Designing a minibinder against a MarR family regulator

A tryptophan near the start of the chain is the landmark of this site. It belongs to our target, a DNA-binding transcriptional regulator of the MarR family. Everything said here about structures and binding comes from computed predictions, not measurement.

The target's sequence: MDTVVWDRVVTLHGMVSQRLAKEMQRRHGIGMSEYQALCQLVHADDGELRMQELAELVGLNQSSVSRLVARLESAGLTQRDLCPKDRRGVYTVITEQGRALHAKAEPTYRKAVTEALNEAAADNRLTEFVAELRA

The starting binder, 79 residues long: SEEEEEERAIKAELQEAWEVASRSKNATREDYRELIRLSLILLFYRILSILYGVSPRGGSARRREALRRLRELVERLRQ

A model of the two together, with the target as the first chain:
Amino acid sequence: MDTVVWDRVVTLHGMVSQRLAKEMQRRHGIGMSEYQALCQLVHADDGELRMQELAELVGLNQSSVSRLVARLESAGLTQRDLCPKDRRGVYTVITEQGRALHAKAEPTYRKAVTEALNEAAADNRLTEFVAELRA
Amino acid sequence: SEEEEEERAIKAELQEAWEVASRSKNATREDYRELIRLSLILLFYRILSILYGVSPRGGSARRREALRRLRELVERLRQ
């Protein structure tokens, strides 16, 4: 097996990722990191996570997640919980606006992935990888 | 973007793994199947976690395990 297979996997990932990023930005004005962070917060207890937990869950380093959280706060999608009684640190907490945006964006996300995978499945070079992702 | 930075790091490690496998005299068909599987896991883990509702810790654990197995495979094939 040669590196042609790797090129095909990269192509598939690019097709899915670029469609997702384009539709999320066009329809909702957010990037993929923003959407992924909102998803993690929606599923977190009380809608809150420490910055270190969020970084691990979205796969970003500390400086990157700090910039992401700043953008989310600036957009009103999250807020900082500075409760004096919480010695575990500062939490990022999803707002009502953040939950509303996540709910609106979720069907866009699912449709974009489904359409990208359907398009890729029609390509004989990619169809087995699509089947593997869907199994 | 932040996604592009992390994605680049994962892609670079996978690219290296594929290059090592392509140069190895000892890479088997099963090694290539594993490499394909690990590539799909590592490139799509965020997308799949959201679609299938995998717990945040479960998704992170699957990524860490996939990276561990990738590095073990690369180490073995460099010989």
């Amino acid at each position: 097996m040669d590196t042609v297979v790797w090129d095909r996997v990269v192509t598939l990932h690019g097709m899915v990722s670029q469609r997702l990023a384009k539709e999320m930005q066009r329809r909702h004005g957010i990037g993929m990191s923003e959407y992924q962070a909102l998803c993690q917060l929606v599923h977190a207890d009380d809608g809150e996570l420490r910055m270190q937990e969020l970084a691990e869950l979205v796969g970003l380093n500390q400086s990157s997640v700090s910039r992401l959280v700043a953008r989310l706060e600036s957009a009103g999608l999250t807020q900082r919980d500075l409760c004096p009684k919480d010695r575990r640190g500062v939490y990022t907490v999803i707002t009502e606006q953040g939950r509303a945006l996540h709910a609106k964006a979720e069907p866009t996300y699912r449709k974009a992935v489904t359409e990208a995978l359907n398009e890729a499945a029609a390509d004989n070079r990619l169809t087995e990888f699509v089947a593997e992702l869907r199994a | 973007s932040e996604e592009e930075e992390e994605e680049r790091a994962i892609k670079a490690e996978l690219q290296e793994a594929w290059e090592v496998a392509s140069r190895s005299k000892n890479a088997t068909r099963e090694d290539y199947r594993e490499l394909i599987r690990l590539s799909l896991i590592l490139l799509f883990y965020r997308i799949l976690s959201i679609l299938y509702g995998v717990s945040p810790r479960g998704g992170s654990a699957r990524r860490r395990e996939a990276l561990r197995r990738l590095r073990e495979l690369v180490e073995r094939l460099r010989q």

The binder's first helix lies against the target's Trp6, His13 and Ser33. Its second helix meets largely hydrophobic target residues, including Val16, Tyr109 and Leu133, and its third reaches target Leu57. Each mutant is made from, and compared with, the best design so far, the incumbent. Residues are the binder's unless marked as the target's.

1. Would leucine in place of Glu3, aspartate in place of Glu5, phenylalanine in place of Tyr32 and glutamate in place of Ile47 make the binder better? Probably, yes, and this mutant becomes the incumbent. Leu3 keeps the old contacts with target Met32 and Ser33 and adds target Gln36 and Leu60, a partly greasy patch that plausibly suits leucine. Phe32 reaches target Asp2, Asp5 has no steady partner, and Glu47 packs less widely than isoleucine did. No single replacement can claim the gain.

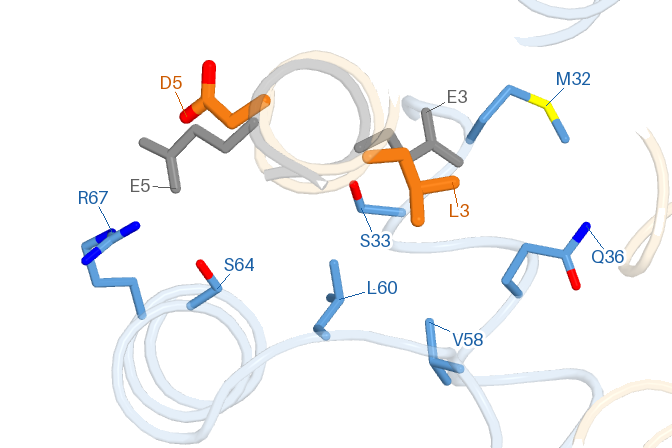
Leucine in place of Glu3 and aspartate in place of Glu5 near target Met32, Ser33 and Leu60, with old side chains gray, new ones orange and target residues blue. Only one of the repeated predictions is pictured each time, with dashes for its possible hydrogen bonds; the text follows the consensus of the predictions, so the two can differ.

2. Is tighter or looser binding predicted with aspartate in place of Glu2, valine in place of Glu47, phenylalanine in place of Ile50 and glutamine in place of Arg63? Looser. The shorter Asp2 gains a salt bridge to target Arg67 but loses the hydrogen bond to target Ser33, and Phe50 gives up target Arg110. Either loss may contribute.

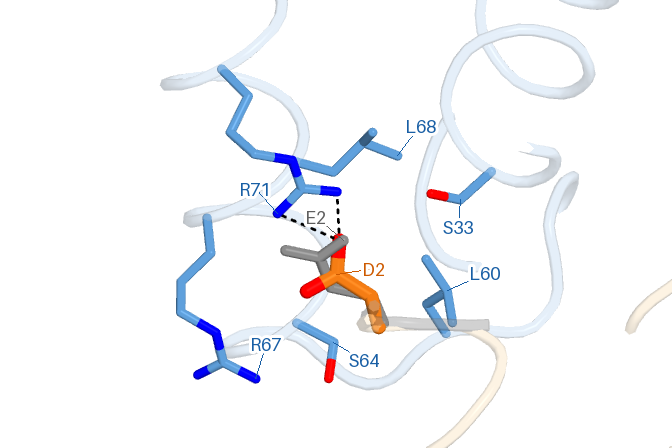
Aspartate in place of Glu2, with target Ser33, Arg67 and Arg71.

3. With asparagine in place of Glu2, valine in place of Glu47, phenylalanine in place of Ile50 and lysine in place of Tyr52, is the binder expected to hold on as well as before? Yes, about as well, and the incumbent stays. Neutral Asn2 forfeits the salt bridge to target Arg71, while Lys52 finds the backbone of target Ala135, which tyrosine did not. Losses and gains may be cancelling.

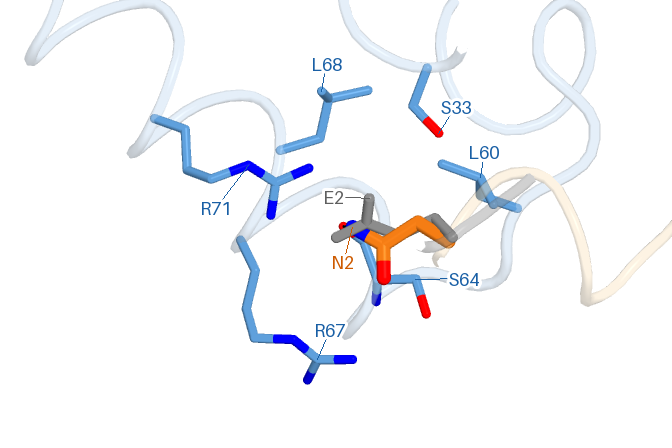
Asparagine in place of Glu2, with target Ser64 and Arg71.

4. Is weaker binding expected with threonine in place of Glu4? Yes, far weaker binding is predicted. Glu4, in the first helix, has no steady partner, whereas Thr4 settles against target Leu60, and Glu2 loses its hold on target Ser33, Leu60 and Ser64. The end of the helix seems to be reseated, so a new contact can come at its neighbors' expense.

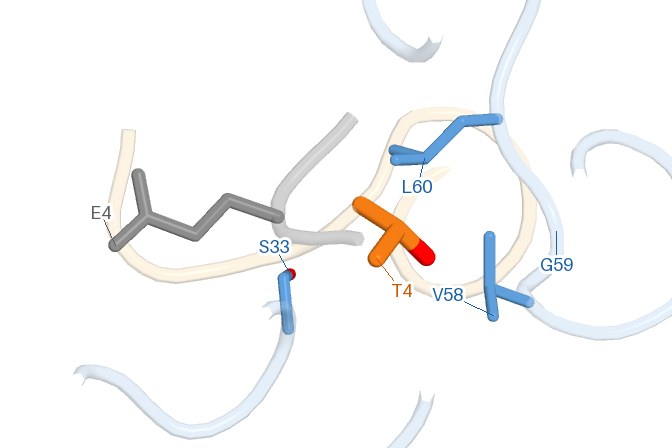
Threonine in place of Glu4 near target Leu60, with the old binder laid onto the new pose.

5. Suppose we need at least the incumbent's predicted binding. Do tryptophan in place of Gln15, isoleucine in place of Trp18, asparagine in place of Arg37 and leucine in place of Arg57 clear that bar? No, the mutant falls short. Trp15 trades a hydrogen bond to target Trp6 for packing, the smaller Ile18 lets go of target Asp2 and Val5, and Leu57 cannot keep the salt bridge to target Glu53. The blame cannot be apportioned.

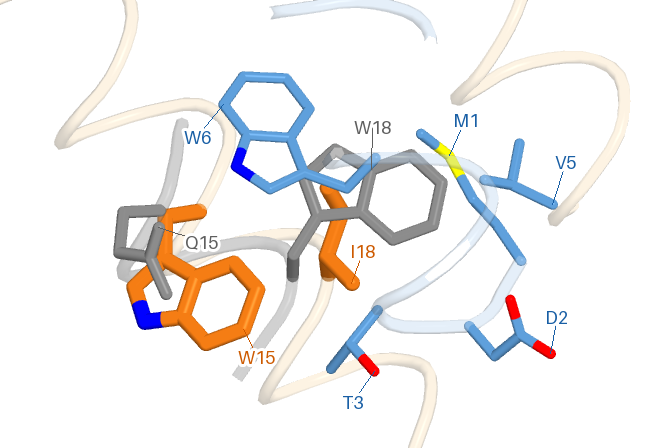
Isoleucine in place of Trp18 and tryptophan in place of Gln15, around target Val5 and Trp6.

6. Would arginine in place of Tyr52 improve the binder? Probably, yes, and it becomes the incumbent. Tyr52, in the second helix, only grazes the target's tail, while Arg52 hydrogen-bonds to the backbone of target Glu132 and Leu133. Carbonyls at the end of a helix welcome a long, positive donor, which likely explains the gain. Glu47 also picks up a hydrogen bond to target Tyr109.

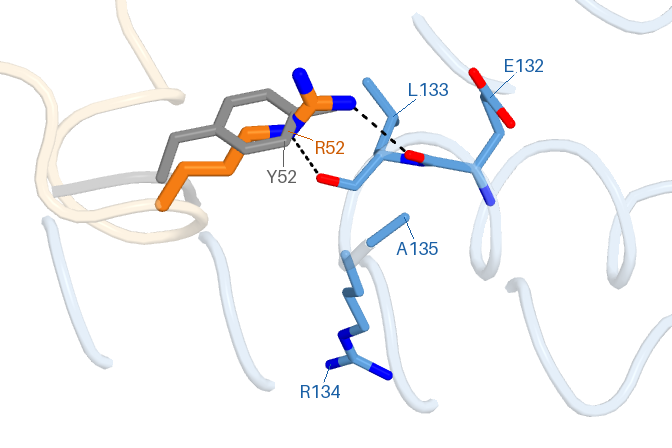
Arginine in place of Tyr52, beside target Glu132 and Leu133.

7. Is tighter or looser binding expected from glycine in place of Glu2, glutamate in place of Ile36, threonine in place of Arg46 and asparagine in place of Arg57? Much looser, and the binder sits differently. Positions 2, 46 and 57 lose all steady contact, including the salt bridges to target Arg71 and Glu53. Ile36 lay on target Val5 and Phe129; Glu36 brings negative charge near target Asp2 and Glu132, which probably repel it.

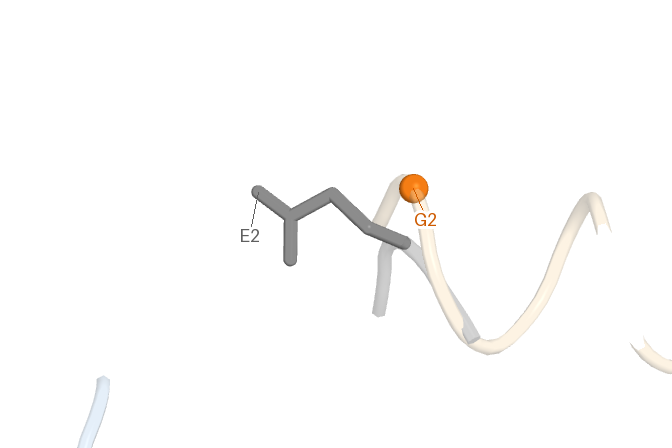
Glycine in place of Glu2, with the old binder laid onto the new pose and no target residue near enough to draw.

8. With leucine in place of Phe44, does the modelled binder hold on as well as before? No, it holds on less well. Both side chains touch target Leu12, His13, Val16 and Leu133, but leucine presumably fills that hollow less fully. Along the same helix, Leu43 and Arg46 lose their backbone hydrogen bonds to target His13 and Tyr109.

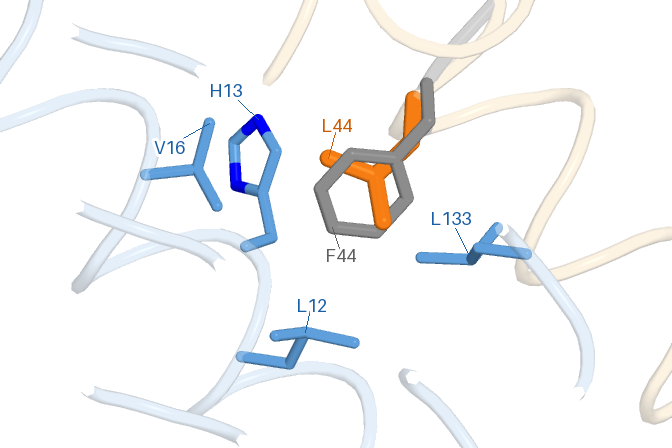
Leucine in place of Phe44, among target Leu12, His13, Val16 and Leu133.

9. Is a loss of binding expected with glutamate in place of Leu43? Yes, a severe loss is predicted, and no reliable arrangement of the complex emerges. Leu43 rests on the rings of target Trp6 and His13, mid-interface. Burying a charge there is probably too costly.

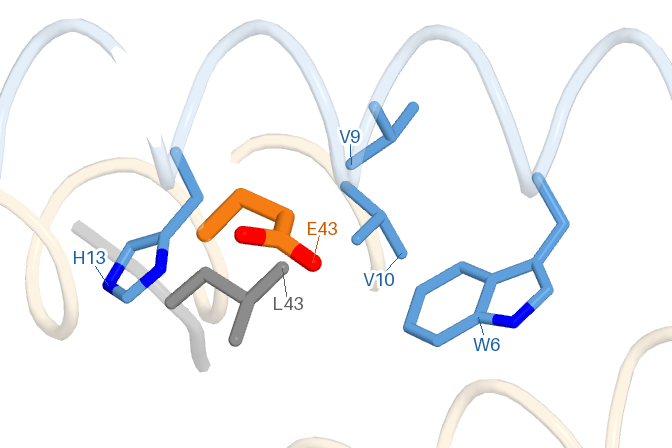
Glutamate in place of Leu43 near target Trp6 and His13, with the mutant laid onto the earlier pose.

10. Does serine in place of Gln15 at least equal the incumbent's predicted binding? Yes, it roughly matches it, and the incumbent stays. Glutamine and serine both touch target Trp6, so this first-helix position seems not to need a long side chain.

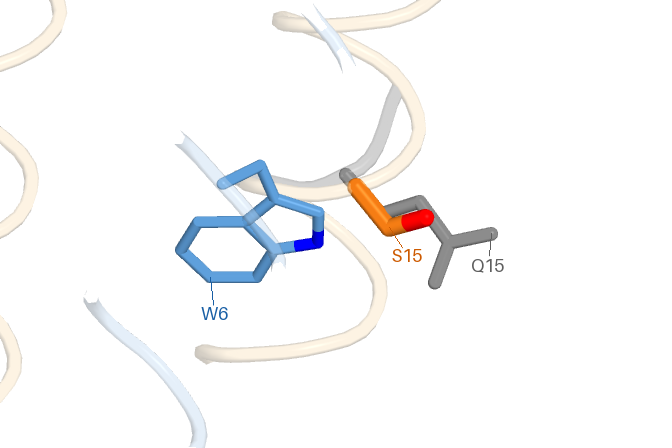
Serine in place of Gln15, beside target Trp6.

11. Would proline in place of Ser1, alanine in place of Glu7, asparagine in place of Ser49 and phenylalanine in place of Leu51 make a better binder? Probably not; it looks far worse. Ala7 no longer reaches target His13, and the bulkier Phe51 leaves target Leu133 for target Val113 and Arg134. Glu2 and Leu3 also lose contacts, suggesting that both main helices are disturbed.

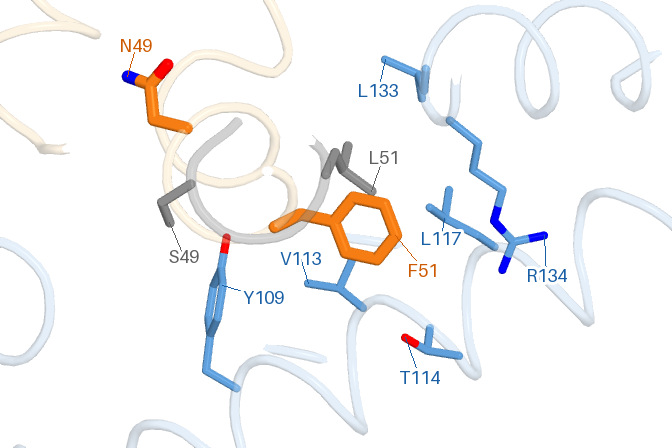
Phenylalanine in place of Leu51 and asparagine in place of Ser49, with target Val113, Leu117 and Leu133.

12. Is the prediction tighter or looser with aspartate in place of Glu2, aspartate in place of Glu7, tryptophan in place of Phe44 and phenylalanine in place of Arg46? Far looser. Asp2 switches its salt bridge from target Arg71 to target Arg67, and Asp7 scarcely reaches target His13. Trp44 exchanges target Leu133 for target Leu117. Phe46 packs widely but cannot supply arginine's hydrogen bond to the backbone of target Val58.

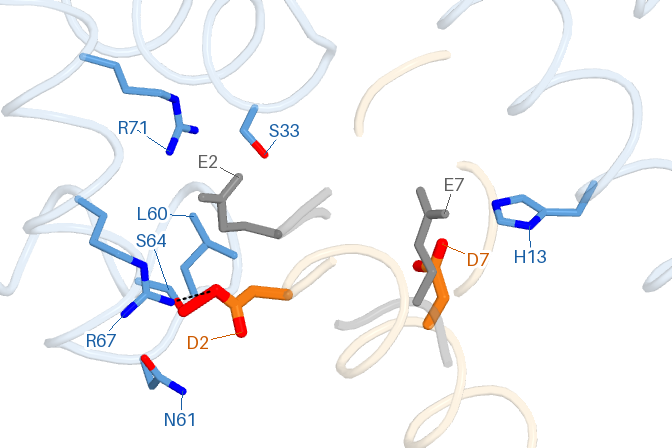
Aspartate in place of Glu2 and of Glu7, with target His13, Arg67 and Arg71.

13. With aspartate in place of Glu6, valine in place of Leu14, phenylalanine in place of Leu40 and tryptophan in place of Phe44, is the predicted grip as good as before? No, it is far poorer. Asp6 draws back from target Gly59, while Val14 still meets target Trp6. Phe40 abandons target Phe129 and Glu132, and Trp44 again leaves target Leu133. Enlarging both may overcrowd this face.

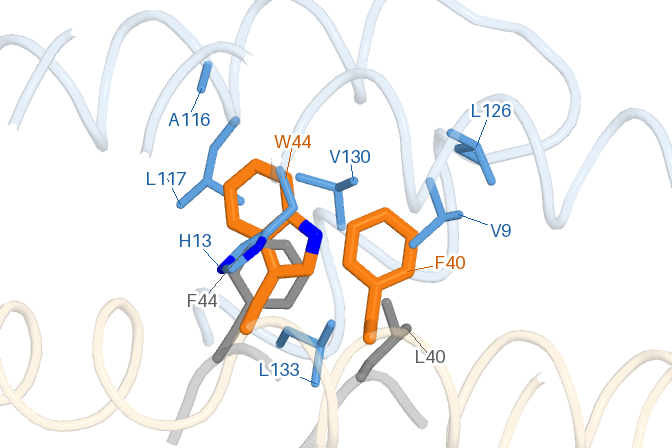
Tryptophan in place of Phe44 and phenylalanine in place of Leu40, with target Val9, His13 and Leu133.

14. Is poorer binding expected with asparagine in place of Leu3, glutamine in place of Glu6, serine in place of Lys11 and phenylalanine in place of Gln15? Yes, it is predicted to be much poorer. Polar Asn3 loses the whole patch around target Met32, Ser11 loses lysine's hydrogen bond to target His13, and Phe15 merely brushes target Trp6. Gln6 still meets target Gly59, but the first helix seems largely unmoored.

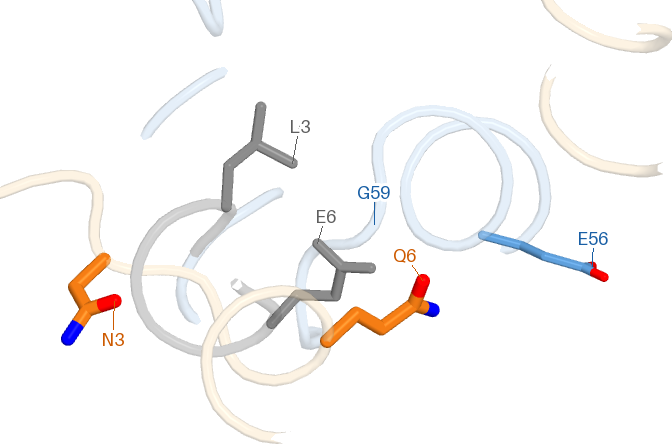
Asparagine in place of Leu3 and glutamine in place of Glu6, with target Glu56 and Gly59 and the old binder laid onto the new pose.

15. Does phenylalanine in place of Arg64 reach the incumbent's level of predicted binding? Yes, it matches it without displacing it. Neither side chain keeps a steady contact from this spot in the third helix, which probably explains the indifference.

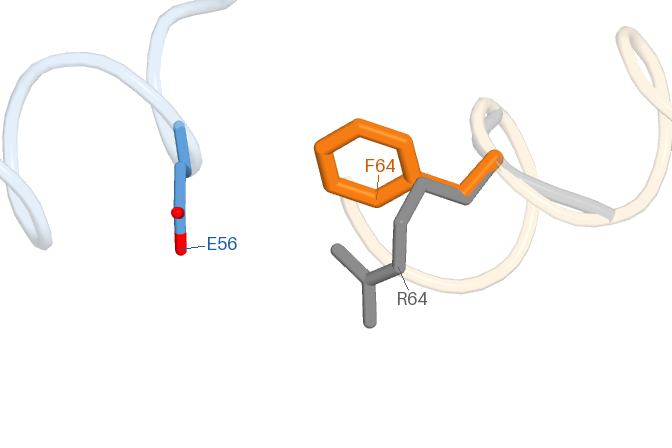
Phenylalanine in place of Arg64, with target Glu56.

16. Would glutamine in place of Glu6, by itself, make the binder better? Probably not; it looks unchanged, and the incumbent stays. Both lie against target Gly59, so the charge appears dispensable. The drop in mutant 14 thus more likely involves its other replacements.

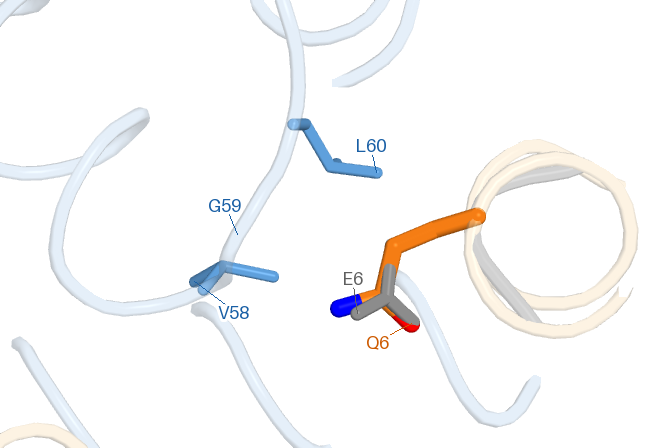
Glutamine in place of Glu6, beside target Gly59.

17. Is computed binding tighter or looser with lysine in place of Arg46? Looser. Lysine keeps the charge and the packing on target Gln36, but the hydrogen bond to the backbone of target Val58 disappears. Arginine's longer reach and branched tip seem to matter beyond charge alone.

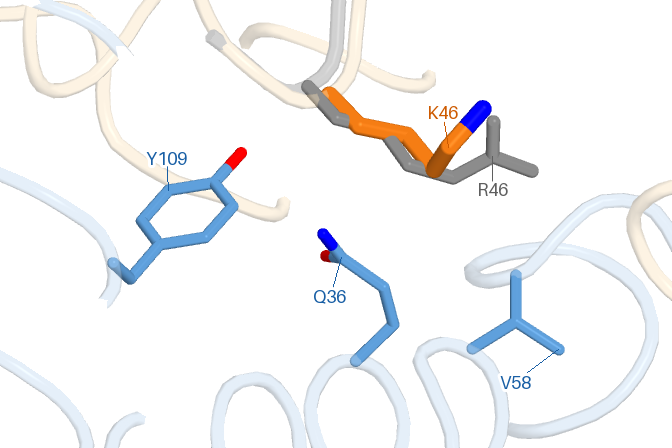
Lysine in place of Arg46, with target Gln36, Val58 and Tyr109.

18. With glutamine in place of Glu7, phenylalanine in place of Leu40, leucine in place of Tyr45 and phenylalanine in place of Ser49, should the binder hold on as well as before? No, it is predicted to hold on less well. Gln7 slips back from target His13, Phe40 loses target Val9, and neither Leu45 nor Phe49 finds a steady partner. Small losses may be adding up.

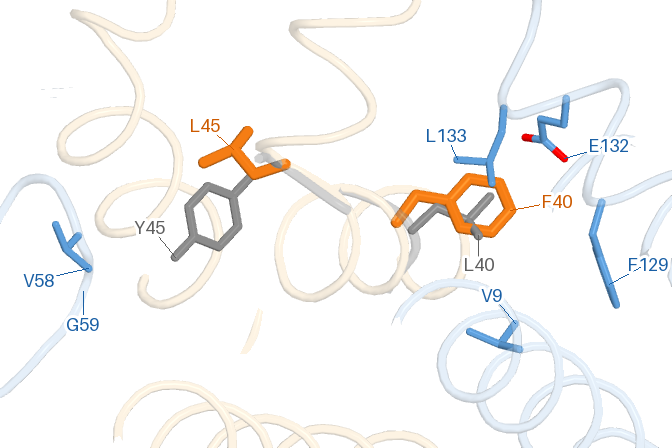
Phenylalanine in place of Leu40 and leucine in place of Tyr45, with target Val9, Gly59 and Phe129.

19. Is weaker binding expected with histidine in place of Glu6, arginine in place of Glu47, threonine in place of Arg52 and methionine in place of Arg57? Yes, it is predicted to be far weaker, with no trustworthy placement on the target. The old side chains bonded to target Tyr109, the target's tail and target Glu53. Without a dependable structure, we cannot say which loss counts most.

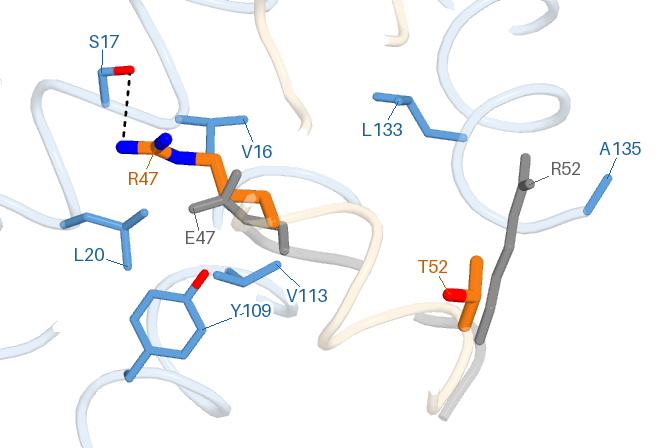
Arginine in place of Glu47 and threonine in place of Arg52, with target Tyr109, Val113 and Leu133.

The best design is mutant 6, which carries Leu3, Asp5, Phe32, Glu47 and Arg52. It is predicted to bind better than the starting design, with a confidently modelled interface.

Its sequence: SELEDEERAIKAELQEAWEVASRSKNATREDFRELIRLSLILLFYRELSILRGVSPRGGSARRREALRRLRELVERLRQ

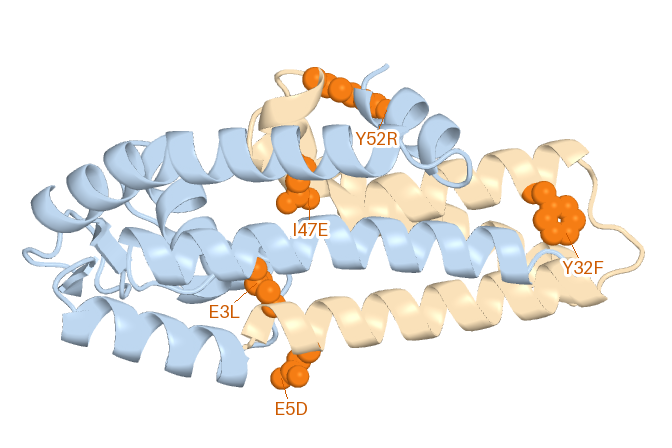
The final complex, target pale blue and binder pale orange, with side chains that differ from the start as orange spheres.

What, then, does this target want? The predictions favor a closely fitted hydrophobic core, with Leu43 against target Trp6 and His13 and Phe44 in the neighboring hollow. They favor arginine at positions 46 and 52, where it can hydrogen-bond to the target's backbone. Evidence from combined replacements, which is less certain, supports hydrophobic Leu3, Trp18, Ile36, Leu40 and Leu51, along with Glu7 and Lys11 at target His13 and Arg57 opposite target Glu53.

Position 6 tolerates glutamine, position 15 serine and position 64 phenylalanine. The predictions discourage a negative charge at 43, leucine at 44, lysine at 46 and threonine at 4, and, more tentatively, an acid at 36 or larger rings at 40 and 44.